User: The target is a heavy-metal-associated domain-containing protein from Streptomyces.

Target sequence: MSSCCTPDGSCHTGQAPENTTSTAVSDGHTTVYKVNGVGSAHCQGVVAKAVGGLDDVIGVEVEIGTGLVTVTTGGAPDDGLIAETVDEAGYEFAGRA

Starting minibinder: SMSKKVEKIINNVDNDKLVKILRRFVRIVDINIDVAKETGEKDELEKAVEKIYERAAKKVDGDDKKVLKEVYDELMDEVKDVIKSS

Predicted structure:
């Protein structure tokens, strides 16, 4: 028997739990980039660690051969910073896939 | 994982832009070293670090490039130690 209804006003008090965003999951934005030169496990590991060490990056997956790099960020991704990080690591940033 | 010699070099730099370039360079080289230890693939380590240096060197010139070269030489000593330890 559910007894948490109307006369209490507890269900409707100010609509405090506004029904958006309360189900927010921490996985944020997922963006796929193309990086040339990822031909080995070494390359994969370097790109994953270099990009994964950036402040807003939650996760990184790197595919050998194709060079597809899937980056999950808390907010909108910083394409410029990711490109610069990849370039500094010795690989070619080819933009979004 | 930054050696005391590299830290001393960077601490003597007054140019904030150069400090950021050096710290990012050291970070990327350290990552390469760590990955080489994890994979056991050390044949590519020297070439990878040289490539990273060449890209960083294009972003600096004059005296700044000399400082970057000093840092690179110290990091390459560490690379060679890693290769010898296997």
């Amino acid at each position: 028997m559910s007894s948490c209804c109307t006369p209490d006003g507890s269900c409707h008090t100010g609509q405090a739990p506004e029904n958006t965003t309360s189900t927010a999951v921490s996985d944020g934005h997922t963006t796929v980039y193309k990086v040339n030169g990822v031909g080995s496990a070494h390359c994969q590991g370097v790109v994953a660690k270099a990009v994964g060490g950036l402040d807003d990056v939650i996760g990184v997956e790197v595919e050998i051969g194709t060079g597809l790099v899937t980056v999950t960020t808390g907010g909108a991704p910083d394409d410029g910073l990711i490109a610069e990080t990849v370039d500094e690591a010795g690989y070619e940033f080819a933009g979004r896939a | 994982s930054m050696s005391k010699k590299v830290e001393k070099i960077i601490n003597n730099v007054d140019n904030d832009k150069l400090v950021k370039i050096l710290r990012r360079f050291v970070r990327i080289v350290d990552i390469n070293i760590d990955v080489a230890k994890e994979t056991g693939e050390k044949d590519e380590l020297e070439k990878a670090v040289e490539k990273i240096y060449e890209r960083a060197a294009k972003k600096v010139d004059g005296d700044d490039k000399k400082v970057l070269k000093e840092v690179y030489d110290e990091l390459m000593d560490e690379v060679k130690d890693v290769i010898k330890s296997s």

Advisor: All structures and binding effects discussed here are computed predictions, not measurements.

User: What's the likely effect of changing binder arginine 24 to glycine and isoleucine 28 to methionine? In helix 2, Arg24 forms salt bridges with target Glu84 and Glu88, and Ile28 rests against target Ala89.

Advisor: Likely a gain in binding, so this variant becomes the baseline. Gly24 gives up those bridges and binder Lys59 loses its own to Glu88, but Met28 spans target Ala50, Glu88 and Ala89. Its longer nonpolar chain may fit this patch better, though either substitution could contribute.

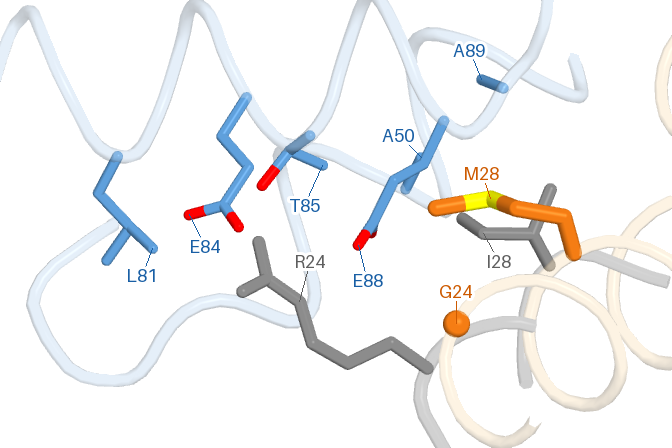
Arginine 24 to glycine and isoleucine 28 to methionine, with old side chains gray, new ones orange, and target residues including Ala50, Glu84, Glu88 and Ala89 blue. These views use one predicted model apiece and draw its polar contacts as dashes; the discussion ignores those that don't recur across predictions.

User: How should methionine 28 to glutamine compare with the baseline? Met28 touches target Ala50, Glu88 and Ala89.

Advisor: Binding is likely impaired. Gln28 loses Ala50, and binder Ile52 separates from target Ala89. A polar amide probably suits these alanines poorly.

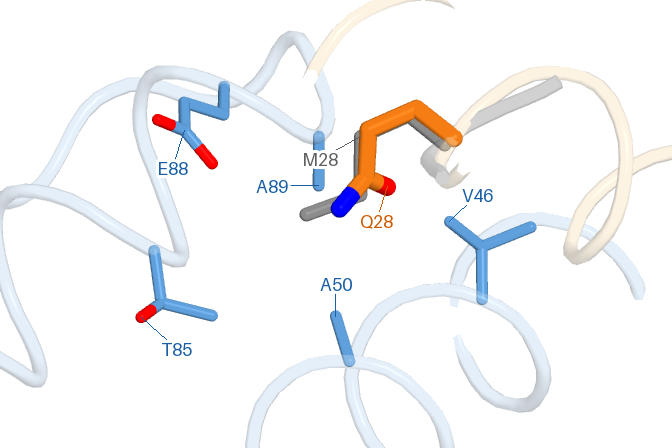
Methionine 28 to glutamine, near target Ala50, Glu88 and Ala89.

User: Is changing that same methionine 28 back to isoleucine worse for binding?

Advisor: Yes, it is predicted to be worse. Ile28 misses target Ala50, while binder Lys51 and Ile52 lose their packing against target Gly90 and Ala89. Methionine's reach seems to matter in its own right.

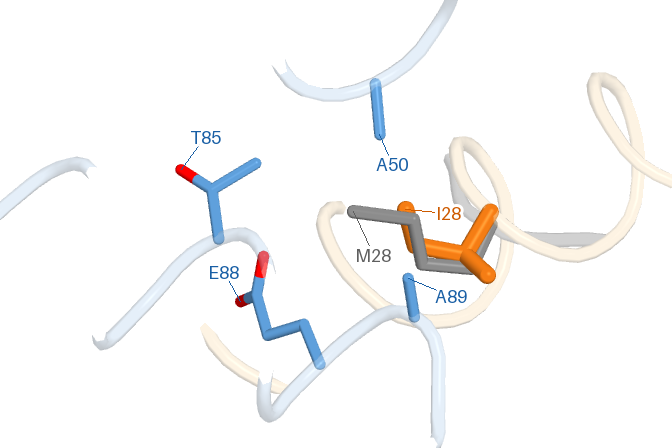
Methionine 28 to isoleucine, near target Ala50, Glu88 and Ala89.

User: After arginine 27 to alanine and alanine 48 to aspartate, is binding more or less avid? Arg27 hydrogen-bonds to the target's Ala50 backbone, and Ala48, in helix 3, grazes target His42.

Advisor: Much less avid, by prediction. Asp48 gains a hydrogen bond to His42, but Ala27 makes no lasting contact. Losing the backbone bond or partly burying a carboxylate could be responsible.

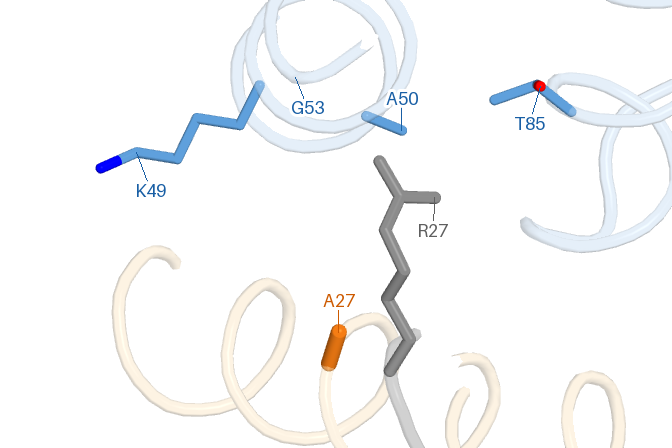
Arginine 27 to alanine, near target Lys49, Ala50 and Gly53.

User: How does glutamate 38 to tyrosine change binding? Glu38 forms a salt bridge with target Lys49.

Advisor: It is expected to leave binding as is. Tyr38 has no stable target contact, so the bridge appears dispensable. The baseline keeps glutamate.

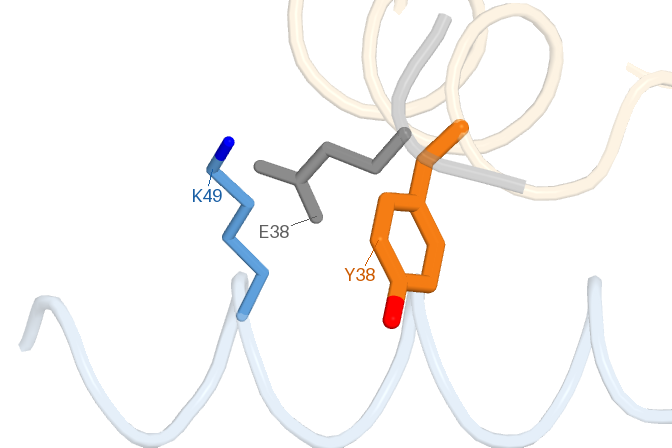
Glutamate 38 to tyrosine, near target Lys49.

User: Do glycine 24 to arginine and methionine 28 to arginine make a poorer binder? Gly24 skims target Glu88, beside Met28's alanine patch.

Advisor: Yes, a far poorer one in the prediction. Arg24 regains its salt bridges, but Arg28 misses target Ala50, and binder Arg27 loses its hydrogen bond there. A charge on this nonpolar patch is a plausible cause.

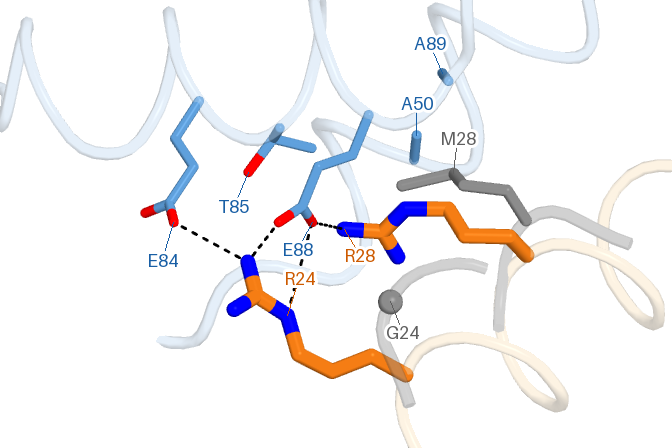
Glycine 24 to arginine and methionine 28 to arginine, near target Ala50, Glu84, Glu88 and Ala89.

User: What's the likely effect of methionine 28 to valine, at the same patch?

Advisor: Likely a loss in binding. Val28 keeps target Glu88 and Ala89 but, like isoleucine, seems too short to reach Ala50.

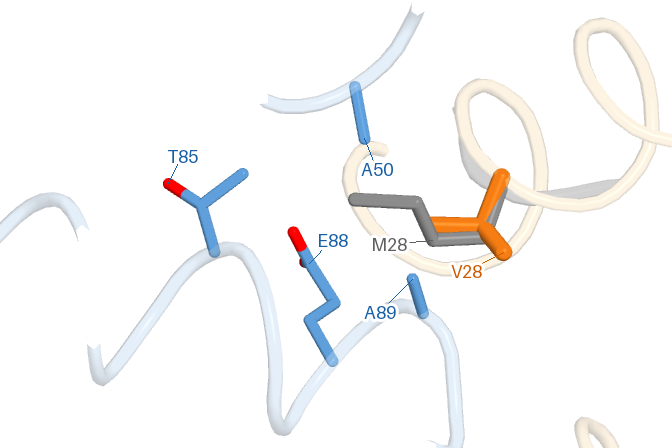
Methionine 28 to valine, near target Ala50, Glu88 and Ala89.

User: What is expected of arginine 55 to leucine? From helix 3, Arg55 forms a salt bridge with target Asp87, hydrogen-bonds to the Asp87 and Tyr91 backbones, and lies against Gly90.

Advisor: Binding is likely impaired relative to the baseline. Leu55 only brushes target Asp87, Glu88 and Gly90. This acidic helix end probably favors a positive hydrogen-bond donor.

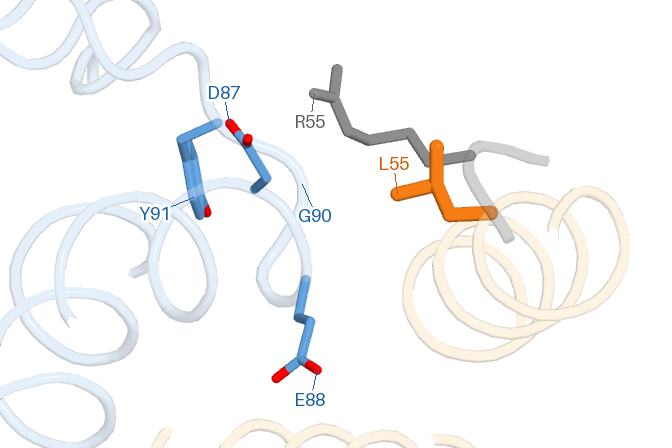
Arginine 55 to leucine, near target Asp87, Gly90 and Tyr91.

User: Is methionine 28 to lysine worse than the baseline, where Met28 spans target Ala50, Glu88 and Ala89?

Advisor: Yes, it is predicted to be far worse. No reliable bound arrangement emerges, so there are no contacts to interpret, though burying a charge may be costly.

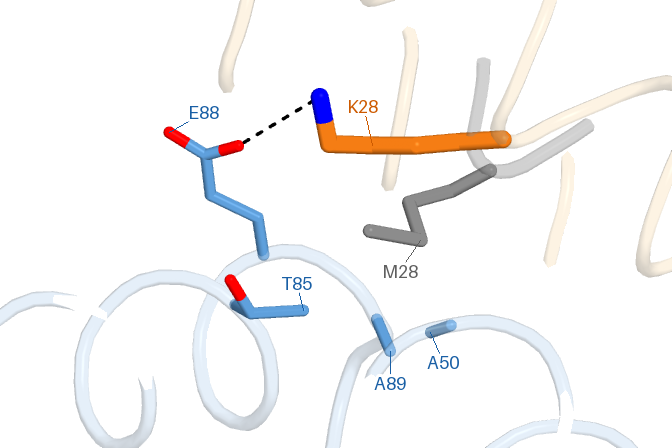
Methionine 28 to lysine, with target Ala50, Glu88 and Ala89.

User: After aspartate 34 to phenylalanine and alanine 48 to serine, is binding tighter or looser? The old residues lightly touch target Lys49 and His42, respectively.

Advisor: Apparently neither; modelled binding looks unchanged, and the baseline stays. Ser48 still grazes His42. Phe34 leans on Lys49 while binder Val35 and Glu38 lose hold of it, perhaps an even trade.

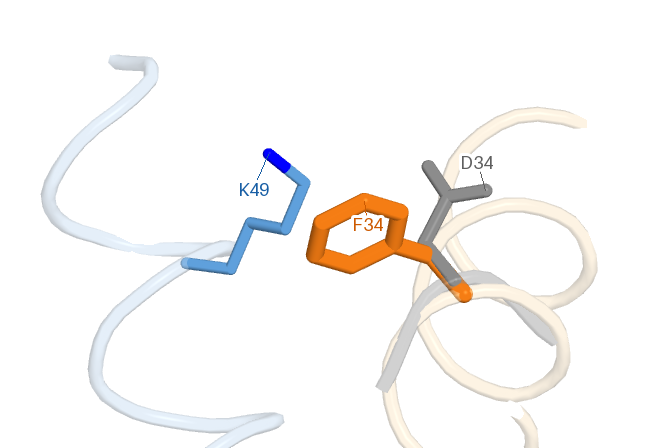
Aspartate 34 to phenylalanine, near target Lys49.

User: How does aspartate 14 to lysine change binding? Asp14 sits in a binder loop without sustained target contact.

Advisor: It is predicted to leave binding as is and is not kept. Lys14 also stays clear of the target, which probably explains why.

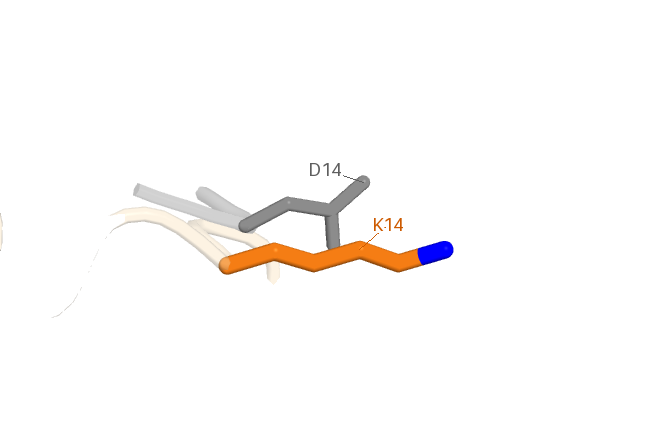
Aspartate 14 to lysine, with no target residue nearby.

User: Do asparagine 32 to arginine and glutamate 38 to aspartate make a poorer binder? In helix 2, Asn32 hydrogen-bonds to target His42, and Glu38 pairs with target Lys49.

Advisor: Yes, a much poorer one, as computed. Arg32 trades the His42 bond for contact with target Val46 and Tyr91 and a hydrogen bond to Ala89's backbone. Asp38 scarcely reaches Lys49. Since that bridge appears dispensable, bulk or charge at 32 is the likelier cause, though it is not isolated.

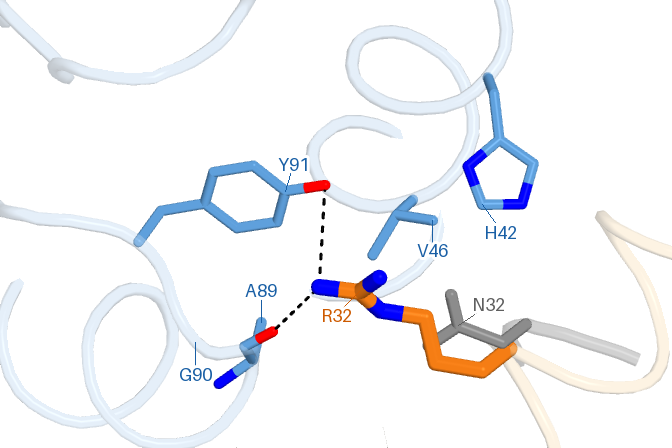
Asparagine 32 to arginine, near target His42, Val46, Ala89 and Tyr91.

User: What's the likely effect of methionine 28 to phenylalanine with arginine 55 to leucine? Met28 covers the target's alanine patch, and Arg55 holds target Asp87, Gly90 and Tyr91.

Advisor: Likely a loss in binding. Phe28 keeps methionine's partners and adds target Thr85, but Leu55 forfeits arginine's polar bonds. Leucine alone is already unfavorable, so phenylalanine's own effect is unclear.

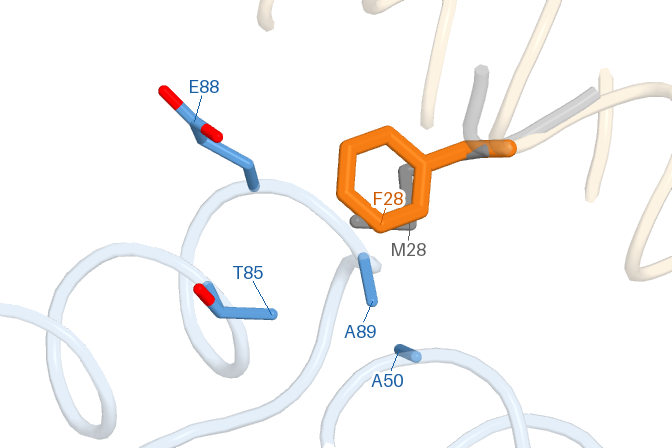
Methionine 28 to phenylalanine, near target Ala50, Thr85, Glu88 and Ala89.

User: How should isoleucine 52 to valine compare with the baseline? Ile52, in helix 3, sits against target Ala89.

Advisor: Binding is likely improved, making this the new baseline. Val52 still meets Ala89. Binder Asn32 and Arg55 gain packing against target Val46 and Asp87, and binder Glu44 hydrogen-bonds to target Ser40, though Lys51 leaves target Gly90. The smaller side chain may let the helices settle more snugly onto the target.

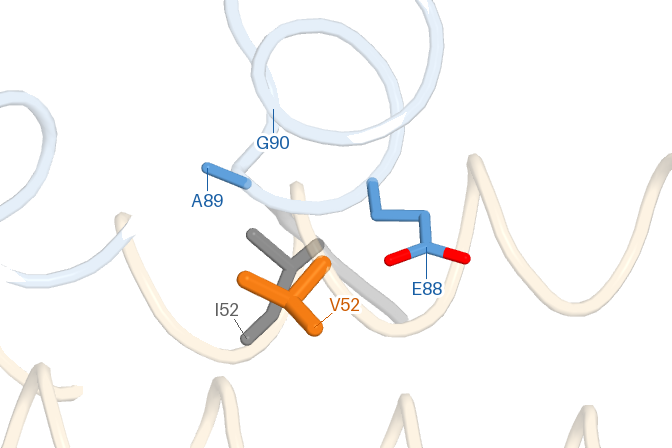
Isoleucine 52 to valine, near target Glu88, Ala89 and Gly90.

User: Is valine 35 to threonine worse for binding? Val35, in helix 2, touches target His42, Gly45, Val46 and Lys49.

Advisor: No, they are predicted to be comparable, and valine stays. Thr35 keeps all but Lys49, probably because its shape is so similar.

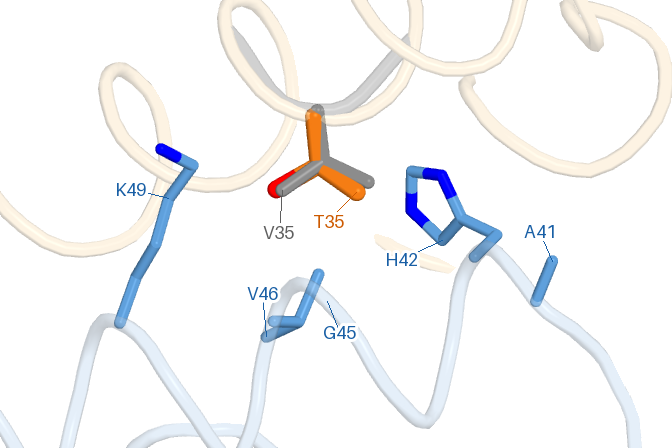
Valine 35 to threonine, near target His42, Gly45, Val46 and Lys49.

User: On this baseline, does aspartate 14 to lysine, in the loop away from the target, make binding more or less avid?

Advisor: Apparently neither; computed binding looks unchanged. Lys14 again finds no target partner, and aspartate stays.

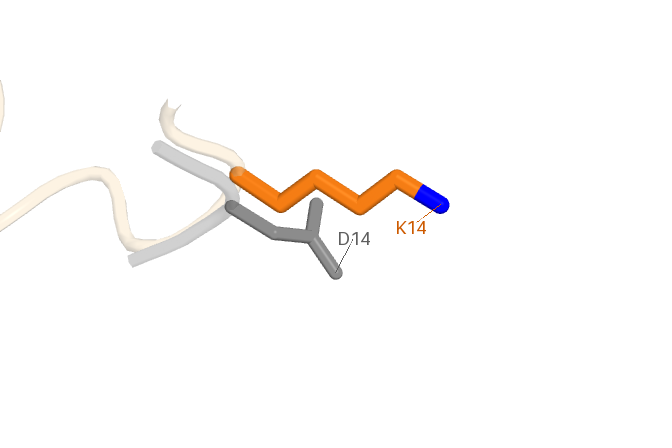
Aspartate 14 to lysine, with no target residue close enough to show.

User: How does alanine 36 to asparagine change binding? Ala36, in helix 2, just brushes target His42.

Advisor: It is predicted to erode binding. Asn36 likewise only brushes His42, while binder Arg55 loses packing against target Asp87 and binder Lys59 loses a salt bridge to target Glu88. The local contacts do not explain this.

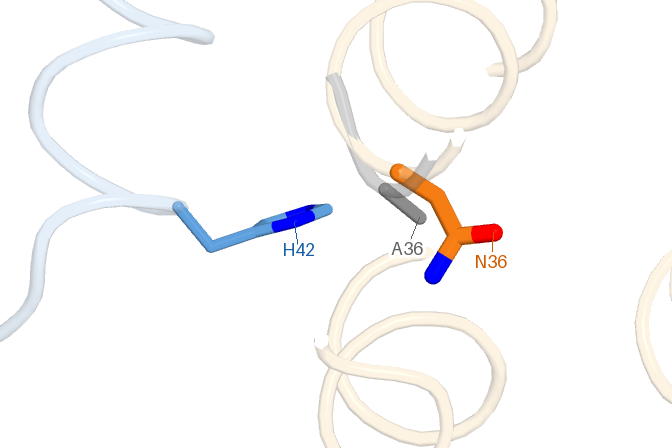
Alanine 36 to asparagine, near target His42.

User: Do asparagine 32 to tyrosine and valine 52 to isoleucine make a poorer binder? Asn32 hydrogen-bonds to target His42 and touches Val46, and Val52 meets target Ala89.

Advisor: Yes, a far poorer one is expected. Tyr32 touches His42 and Val46 but hydrogen-bonds to Ala89's backbone instead. Ile52 still meets Ala89, while binder Val35 and Glu44 lose target Gly45 and Ser40. Restoring isoleucine probably costs something, and the bulky ring may add crowding.

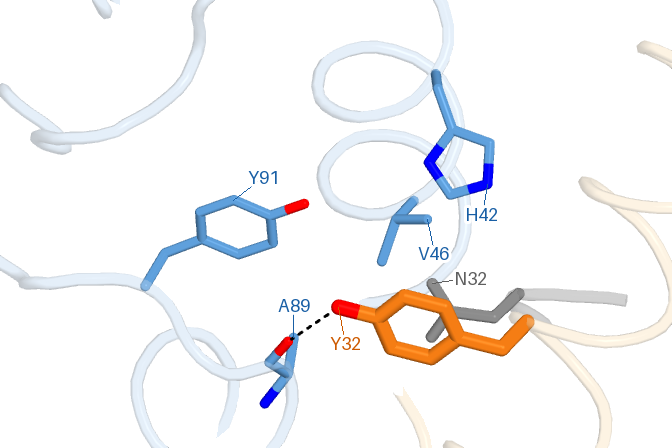
Asparagine 32 to tyrosine, near target His42, Val46, Ala89 and Tyr91.

User: Which design is best overall?

Advisor: The baseline carrying arginine 24 to glycine, isoleucine 28 to methionine and isoleucine 52 to valine. It is predicted to bind far better than the start, with a confidently modelled interface.

Its sequence: SMSKKVEKIINNVDNDKLVKILRGFVRMVDINIDVAKETGEKDELEKAVEKVYERAAKKVDGDDKKVLKEVYDELMDEVKDVIKSS

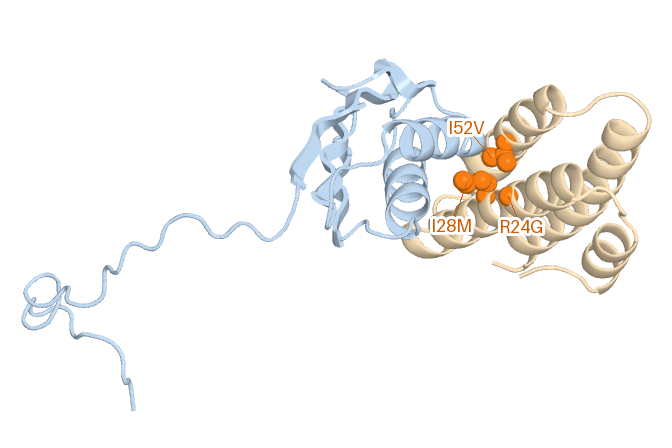
The final complex, with the target pale blue, the binder pale orange and side chains differing from the start as orange spheres.

User: What does this target want from a binder?

Advisor: On binder helix 2, the predictions favor a long nonpolar side chain, Met28, across target Ala50 and Ala89, and a compact polar one, Asn32, bonding to target His42. Binder Ile31 and Val35 cover the surface around target Val46, with threonine tolerated at 35, and Arg27 bonds to the target's Ala50 backbone. On helix 3, they favor small, nonpolar Val52 against target Ala89 and positive Arg55 engaging target Asp87 and the nearby backbone. Binder Glu44 and Lys59 add polar links to target Ser40 and Glu88.

They disfavor short, polar or charged residues at binder position 28, leucine at 55 and asparagine at 36. Paired substitutions also caution against bulk at 32 and against combining Ala27 with Asp48. Binder position 14 and the Glu38 salt bridge appear to matter little.